# Antibody variants against a Sutterellaceae helix-turn-helix regulator

The target was a helix-turn-helix transcriptional regulator from Sutterellaceae, possibly one domain of the full protein. The site was largely helical, with some adjoining loop residues, and mixed hydrophobic side chains with polar and charged ones.

Target sequence: MKSEAKFLTRKEVAERLRVSKSTVERMEAAGDIIGIVGFGNKKLYLEADVEKLLDNMCEQIHNRKKAVARLNTI

Starting antibody Fv: VH: QVQLVQSGAEVKKPGASVKVSCKAFGYTFTDDPIHWVRQAPGQGLEWVGWINPNSGDTNYAQKFQGRVTMTRDTSISTAYMELSRLRSDDTAVYYCAREIHPTGLPEIWGQGTMVTVSS VL: DIQMTQSPSSVSASVGDRVTIACRASESVFAFLNWYQQRPGKAPQLLIYAADSLLSGVPSRFSGSGSGTDFTLTINSLQPEDFATYYCQQDLLDYTTFGGGTKLEIK

Backbone model:
Amino acid sequence: MKSEAKFLTRKEVAERLRVSKSTVERMEAAGDIIGIVGFGNKKLYLEADVEKLLDNMCEQIHNRKKAVARLNTI
Amino acid sequence: QVQLVQSGAEVKKPGASVKVSCKAFGYTFTDDPIHWVRQAPGQGLEWVGWINPNSGDTNYAQKFQGRVTMTRDTSISTAYMELSRLRSDDTAVYYCAREIHPTGLPEIWGQGTMVTVSS
Amino acid sequence: DIQMTQSPSSVSASVGDRVTIACRASESVFAFLNWYQQRPGKAPQLLIYAADSLLSGVPSRFSGSGSGTDFTLTINSLQPEDFATYYCQQDLLDYTTFGGGTKLEIK
């Protein structure tokens, strides 16, 4: 096994994304990220899932720009 | 020609309700969400919410939750916004606006409906 | 909710000037930031989406930049038709918020 799972608290996710904790909660409610309940009812998030969320957001922005560029060339 | 035509100006007393209509022309009404945005005299734009005309799903700004209801009638290609328990600070021009693909953003706007709330 | 702060609230400029308008989000909106122009007595019109992409038909003297929390709209070589109010808007989540607006007036 060459990879290691790393978990982040909600606060750490919010800091990584530069958003509020309530925005992380909204993202979780929308299914954009999955939280795991650990000891003491703390929500934890897999770091790889946070990175995937960032990739998906970048792709959404890219797709918006690509779609309009197609209209401009037609 | 694609356009949104809104109902005429309204004068209401505090405590009443108002229902503004927005009729779509020149496109398939159910394809795109309709946003509602208001602007008090001399003030900025304030988002009220949106409706998906296909499903009837809505999302309202927190400030208006519990006072606003957005509906539609697909048979006449018309969206509605009803605001209840009116007060003087609800005086504004109310716009409907259609999202356009590919941006997914409000690009086609109605002419606006002035709603005046006064005693 | 995510708040959008625009500055300045108004600016006086002459035809031919270069004007920069700032918009700051209360938390990161990534590149989900748009700019609208509203001429007096008219409905708003979309100018720029995704922070820096010009809508088709928008003059090239308009440009947008930024990501995260800090964004700018720049108008190079102002024309008479550019005197209007400009709004930023975020659409990161399933709701949107507008900035307070920047009124651009002729000097």
């Amino acid at each position: 096994m060459k990879s290691e799972a790393k978990f982040l608290t909600r606060k750490e996710v919010a800091e990584r994304l530069r958003v509020s904790k309530s925005t992380v909660e909204r993202m979780e409610a929308a299914g954009d990220i999955i939280g795991i309940v650990g000891f003491g009812n703390k929500k934890l998030y897999l770091e790889a899932d946070v990175e995937k969320l960032l990739d998906n957001m970048c792709e959404q922005i890219h797709n918006r720009k690509k779609a309009v560029a197609r209209l401009n060339t037609i | 020609q694609v356009q949104l035509v809104q109902s005429g100006a309204e004068v209401k007393k505090p405590g009443a309700s108002v229902k503004v209509s927005c009729k779509a022309f020149g496109y398939t009404f159910t394809d795109d969400p309709i946003h509602w945005v208001r602007q008090a005299p001399g003030q900025g734009l304030e988002w009220v919410g949106w409706i998906n005309p296909n499903s009837g799903d809505t999302n309202y700004a927190q400030k208006f939750q519990g006072r606003v209801t957005m509906t539609r009638d697909t048979s006449i290609s018309t969206a509605y916004m009803e605001l209840s328990r009116l007060r003087s600070d609800d005086t504004a021009v109310y716009y409907c606006a259609r999202e356009i693909h590919p941006t997914g953003l409000p690009e086609i706007w109605g002419q606006g409906t002035m709603v005046t709330v006064s005693s | 909710d995510i708040q959008m702060t625009q500055s300045p609230s108004s600016v006086s400029a002459s035809v031919g000037d270069r004007v920069t308008i700032a918009c700051r989000a209360s938390e990161s909106v990534f590149a989900f930031l748009n700019w609208y122009q509203q001429r007096p007595g008219k409905a708003p019109q979309l100018l720029i989406y995704a922070a820096d992409s010009l809508l088709s038909g928008v003059p090239s003297r308009f440009s947008g930049s930024g990501s995260g929390t800090d964004f700018t709209l720049t108008i190079n070589s102002l024309q008479p038709e550019d005197f209007a109010t400009y709004y930023c808007q975020q659409d990161l989540l399933d709701y949107t918020t507008f900035g307070g607006g920047t009124k651009l007036e002729i000097k």

HC and LC denote the binder's heavy and light chains, each numbered sequentially. Every structure and binding effect here, however plausible, was computed rather than measured. Each variant was compared with the template, the best design at that point.

## Variant 1: HC P102E

HC P102E was evaluated for its effect on binding, and the prediction was neutral. It exchanged a rigid CDR-H3 proline for a flexible, acidic residue. Neither the starting design nor the variant could be placed reliably on the target, so there were no contacts to compare, and the start remained the template.

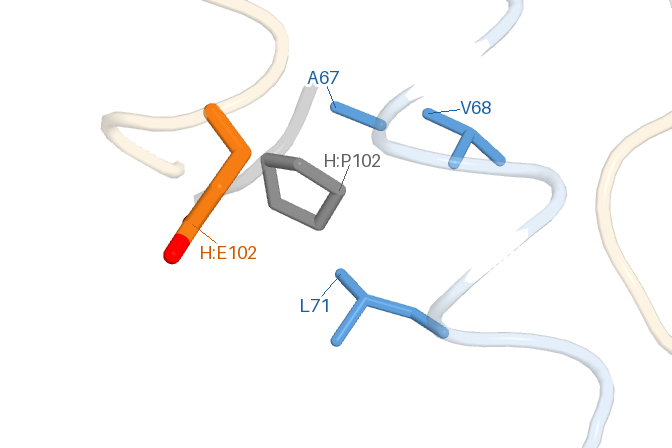
HC P102E near target A67, V68 and L71, with the old side chain in gray, the new one in orange and target residues in blue. Each close-up shows one of several predicted models, with close polar atoms joined by dashes; the text follows the consensus of the predictions, so the two can differ.

## Variant 2: LC Y95Q

Predicted affinity following LC Y95Q turned out higher. With glutamine at this CDR-L3 position, the Fv settled into a defined pose, although the new side chain only grazed target R26. So slight a contact suggested that the benefit came from removing a bulky ring that had hindered docking. This variant became the template.

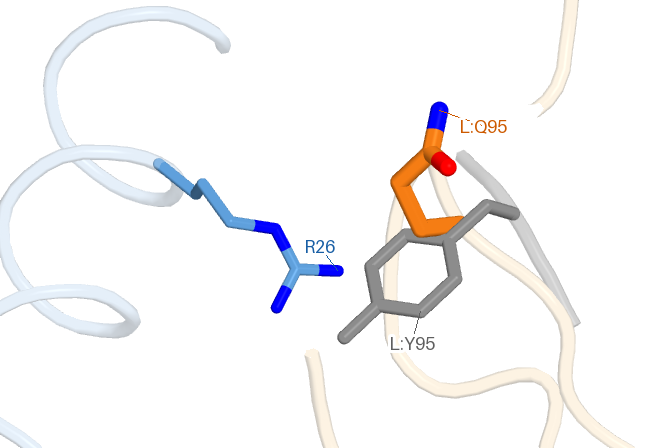
LC Y95Q beside target R26.

## Variant 3: HC E107Q

Were HC E107Q adopted, the target was expected to be held about as tightly as before. Neither the acid nor the amide made lasting contact from this CDR-H3 position, which probably explained why the charge mattered little. LC F32 lost its packing against target Q60 at no evident cost. The template kept its glutamate.

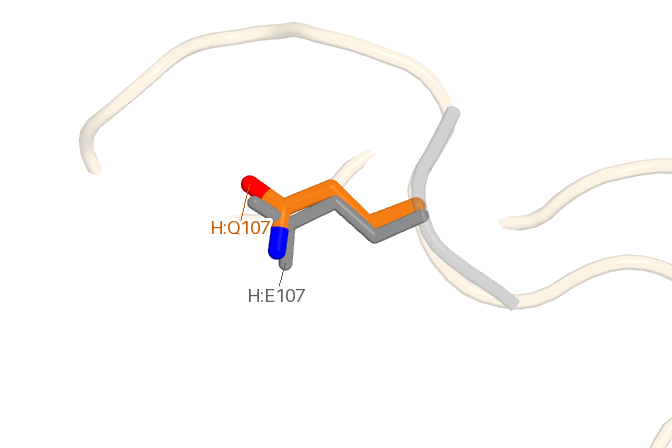
HC E107Q, with no target residue near enough to show.

## Variant 4: LC F30Y

The computed verdict on LC F30Y was unfavorable. In CDR-L1, the phenylalanine had nestled against a hydrophobic patch of target L17, V19, L54 and M57; with tyrosine, the complex no longer had a dependable pose. The added hydroxyl probably found neither room nor a hydrogen-bond partner there. Phenylalanine stayed.

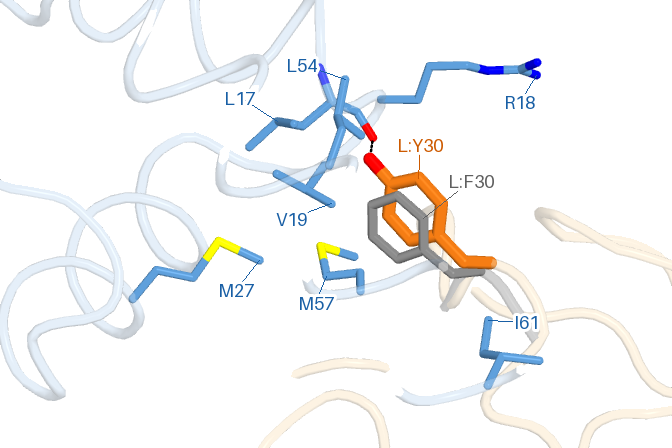
LC F30Y among target L17, V19, M27, L54 and M57.

## Variant 5: HC I100H

Modelled affinity after HC I100H came out higher. The CDR-H3 isoleucine had made no persistent contact, whereas histidine brushed target V68 and L71. Elsewhere, LC A50 gained packing against target I61, while target R26 picked up a hydrogen bond from the LC L92 backbone and packing from LC Q95. Contacts of LC F30 with target M57 and LC S56 with target N72 fell away.

The gain may therefore have reflected a small reseating of the Fv as much as the ring's own contact. The mutation was carried forward.

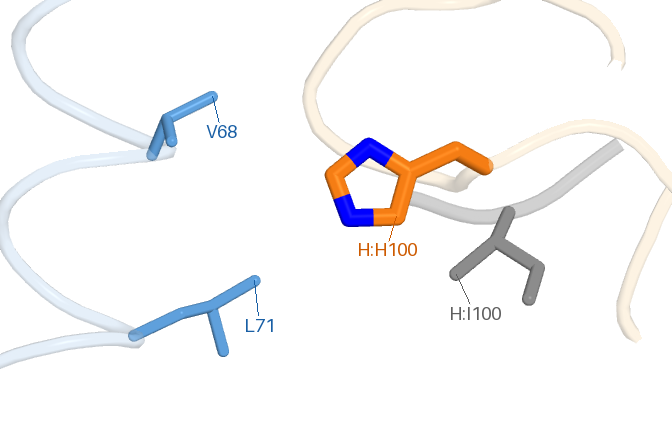
HC I100H next to target V68 and L71.

## Variant 6: LC D94G

With LC D94G, the target was predicted to be held more weakly. The CDR-L3 aspartate had formed a salt bridge with target R26, and glycine offered nothing in its place. Losing that charge pair was the likely cost, perhaps along with a looser loop. LC F30 regained target M57, but the variant was set aside.

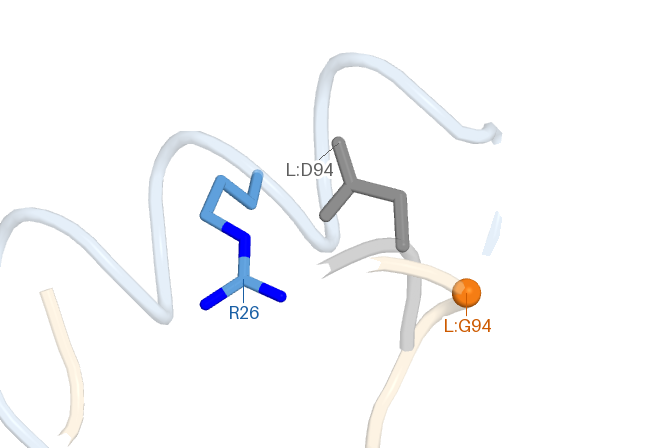
LC D94G with target R26.

## Variant 7: LC D52N

LC D52N was assessed for its effect on binding, and the prediction was unfavorable. This CDR-L2 mutation preserved shape but removed charge, reducing a salt bridge with target K65 to a hydrogen bond. The LC L92 backbone also lost its bond to target R26, while LC F30 recovered target M57. The lysine apparently preferred a charged partner, and the aspartate was retained.

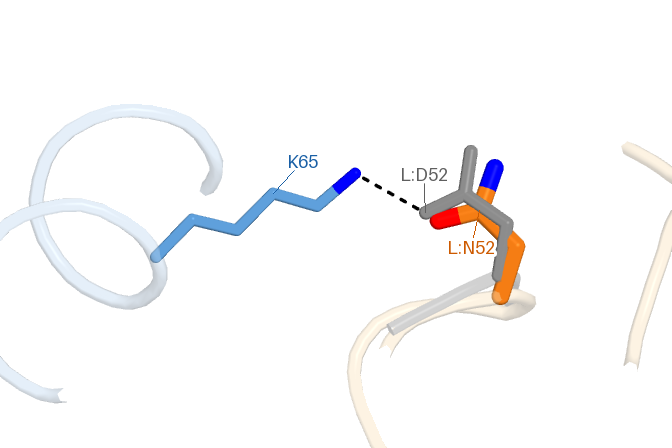
LC D52N alongside target K65.

## Variant 8: LC L93G

Computed affinity following LC L93G turned out lower. The CDR-L3 leucine had lain against target R26 and M27, and glycine kept neither contact. Target R26 also lost its salt bridge to LC D94 and its bond to the LC L92 backbone, suggesting that the leucine helped position the surrounding loop.

LC F30 shifted from target M27 to L17 and M57, and LC S53 met target K65, without making up the difference. The template stood.

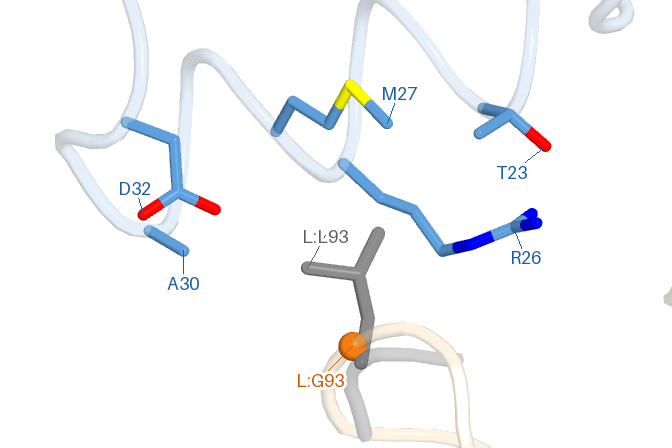
LC L93G amid target T23, R26, M27, A30 and D32.

## Variant 9: LC F32E

Had LC F32E been adopted, the predicted hold on the target would have been far weaker. The CDR-L1 ring had stretched along a helix, touching target M57, Q60, I61 and R64; the glutamate variant had no credible docking arrangement. Even with an arginine nearby, a carboxylate was presumably a poor substitute for that broad nonpolar surface.

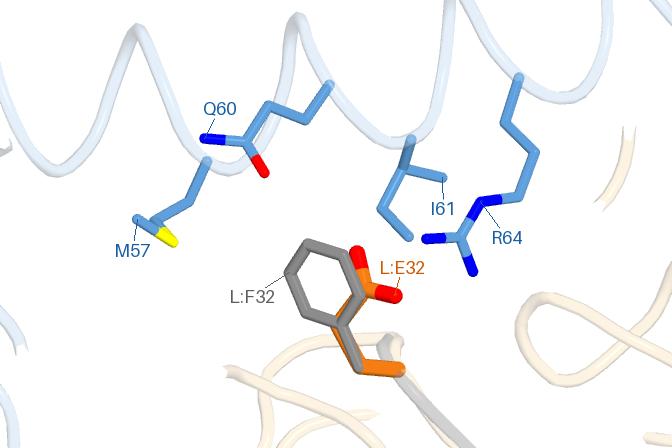
LC F32E, overlaid on the template's pose, with target M57, Q60, I61 and R64.

## Variant 10: LC S56N

For LC S56N, the computed effect on binding was neutral. The CDR-L2 serine had only skimmed target N72, and the longer asparagine packed against it. Extra contact at this edge of the site seemed to be worth little, and serine remained in the template.

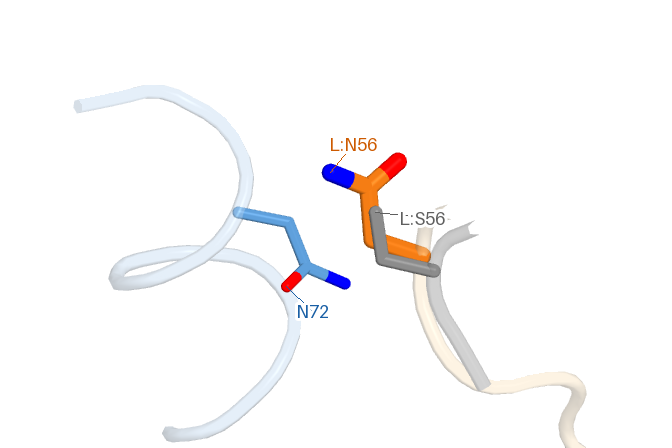
LC S56N beside target N72.

## Variant 11: LC E27R

Predicted affinity after LC E27R was much lower. The CDR-L1 glutamate had rested against target V19 and S20, hydrogen-bonding to the backbone of S20 and the side chains of S20 and T23. With arginine, no reliable pose emerged. Longer, positive and a hydrogen-bond donor, it probably could not take over the carboxylate's role as acceptor. The mutation was dropped.

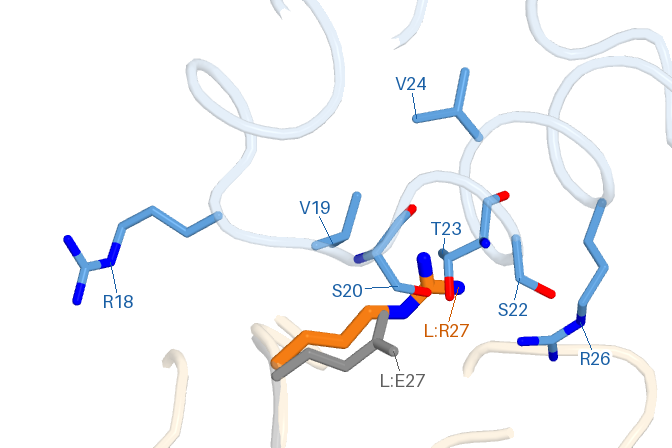
LC E27R, superimposed on the template's pose, near target R18, V19, S20, T23 and R26.

## Variant 12: LC A50D

With LC A50D in place, the target was expected to be held less tightly. The CDR-L2 alanine had fitted against target I61 and K65. Aspartate kept the first contact but traded the second for packing and a salt bridge with target R64. LC A31 lost target I61, while LC F30 gained target L17 and M57.

Burying a charge beside an isoleucine may have cost more than the new salt bridge returned. Alanine stayed.

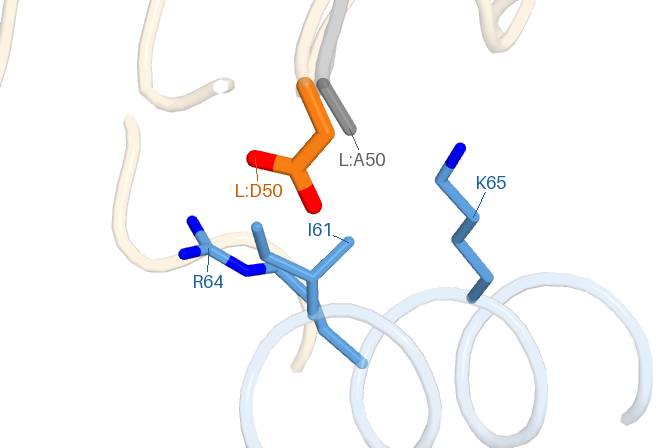
LC A50D with target I61, R64 and K65.

## Variant 13: HC G104K

HC G104K was evaluated next, and its predicted effect on binding was favorable. The CDR-H3 glycine had made no sustained contact; lysine lightly touched target R64, and LC F30 regained target M57. These contacts did not readily explain the gain, since lysine and arginine are both positive, though replacing glycine may have steadied the loop. The mutation joined the template.

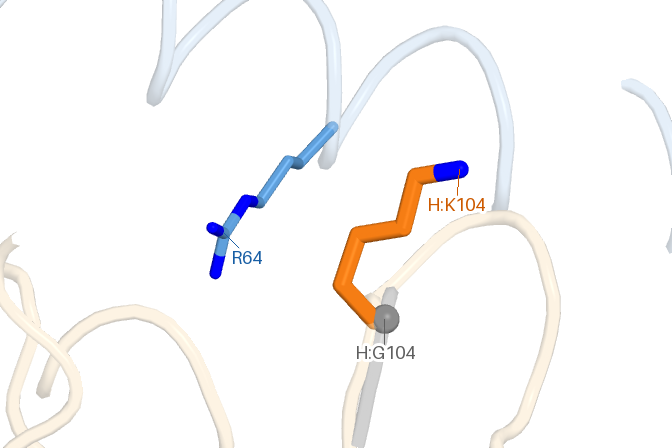
HC G104K near target R64.

## Variant 14: HC P102E

Modelled affinity following HC P102E, now on the updated template, turned out far lower. Proline had packed against target A67, V68 and L71, but glutamate reached only A67. The HC T103 backbone lost its hydrogen bond to target R64, LC Y49 lost target K65, and LC A50 lost target I61.

A flexible, charged residue probably suited this nonpolar helical face poorly. The same mutation may have looked neutral in variant 1 because there was no settled interface to disrupt. Proline was kept.

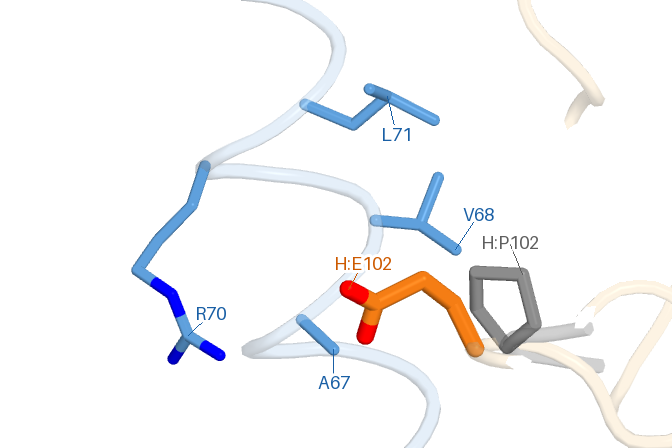
HC P102E beside target A67, V68, R70 and L71.

## Variant 15: HC P106L

With HC P106L, the target was predicted to be held more tightly. Neither residue engaged the target consistently, but contacts shifted across the rest of CDR-H3. HC H100 now packed against target L71, and HC T103 took over target A67 and V68 from HC P102. LC Q95 lost its packing against target R26.

The effect appeared indirect: releasing the proline's backbone constraint may have let the loop lie better along the helix. This became the template.

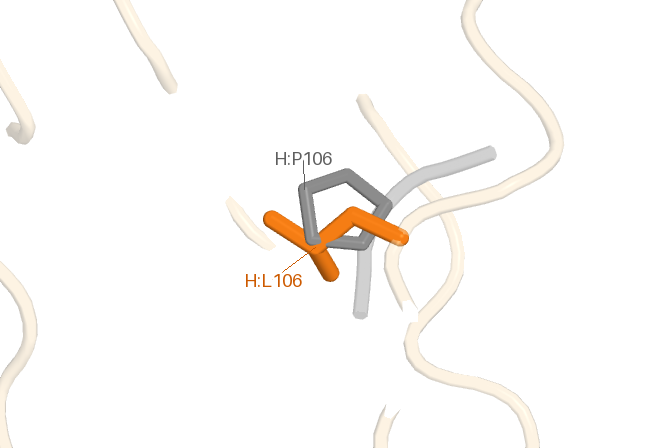
HC P106L, with no target residue close enough to appear.

## Variant 16: HC T28I

The computed call on HC T28I was neutral. Neither threonine nor isoleucine maintained contact from this CDR-H1 position, so the added hydrophobic surface presumably had nothing on the target to cover. The template was unchanged.

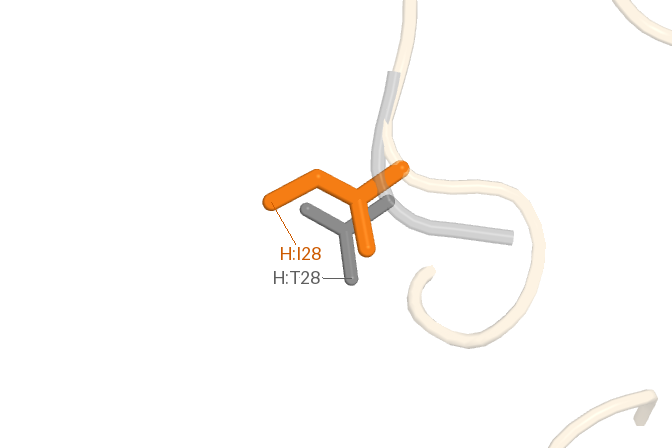
HC T28I, with no target residue within drawing range.

## The final design and what the target wants

The best design was variant 15, combining HC I100H/G104K/P106L with LC Y95Q. It was predicted to bind far better than the start, through a well-defined interface.

Final sequence: VH: QVQLVQSGAEVKKPGASVKVSCKAFGYTFTDDPIHWVRQAPGQGLEWVGWINPNSGDTNYAQKFQGRVTMTRDTSISTAYMELSRLRSDDTAVYYCAREHHPTKLLEIWGQGTMVTVSS VL: DIQMTQSPSSVSASVGDRVTIACRASESVFAFLNWYQQRPGKAPQLLIYAADSLLSGVPSRFSGSGSGTDFTLTINSLQPEDFATYYCQQDLLDQTTFGGGTKLEIK

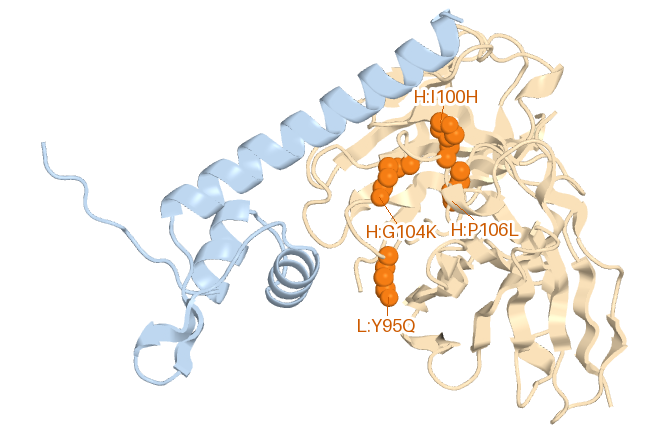
The final complex, with the target in pale blue, the binder in pale orange and side chains that differ from the start as orange spheres.

The predictions favored an interface carried mostly by the light chain, around a nonpolar core. LC F30 covered target V19, M27 and M57; LC F32 lay along target M57, Q60, I61 and R64; and LC L93 met target R26 and M27. Small side chains at LC A31 and A50 fitted against target I61, and the framework residue LC Y49 rested on target K65 and V68.

Around that core, they favored well-placed acids: LC E27 for target S20 and T23, LC D52 for target K65, and LC D94 for target R26. LC D91 also paired with target R64, and LC S28 bonded backbone to backbone with target R18, although neither was varied.

In CDR-H3, the preferred arrangement put HC H100 against target L71, HC T103 against target A67 and V68 with a backbone bond to R64, and HC K104 against that same arginine. Leucine at HC 106 and glutamine at LC 95 seemed to help indirectly, while the mutations at HC 28, HC 107 and LC 56 made little difference.

The predictions argued against adding a hydroxyl at LC 30, placing acids at the packing positions LC 32, LC 50 and HC 102, cutting LC 93 or 94 back to glycine, and reversing the charge at LC 27 or removing it at LC 52. Although the site was rich in arginine and lysine, negative charge was favored only where it met a polar partner without disturbing the hydrophobic packing.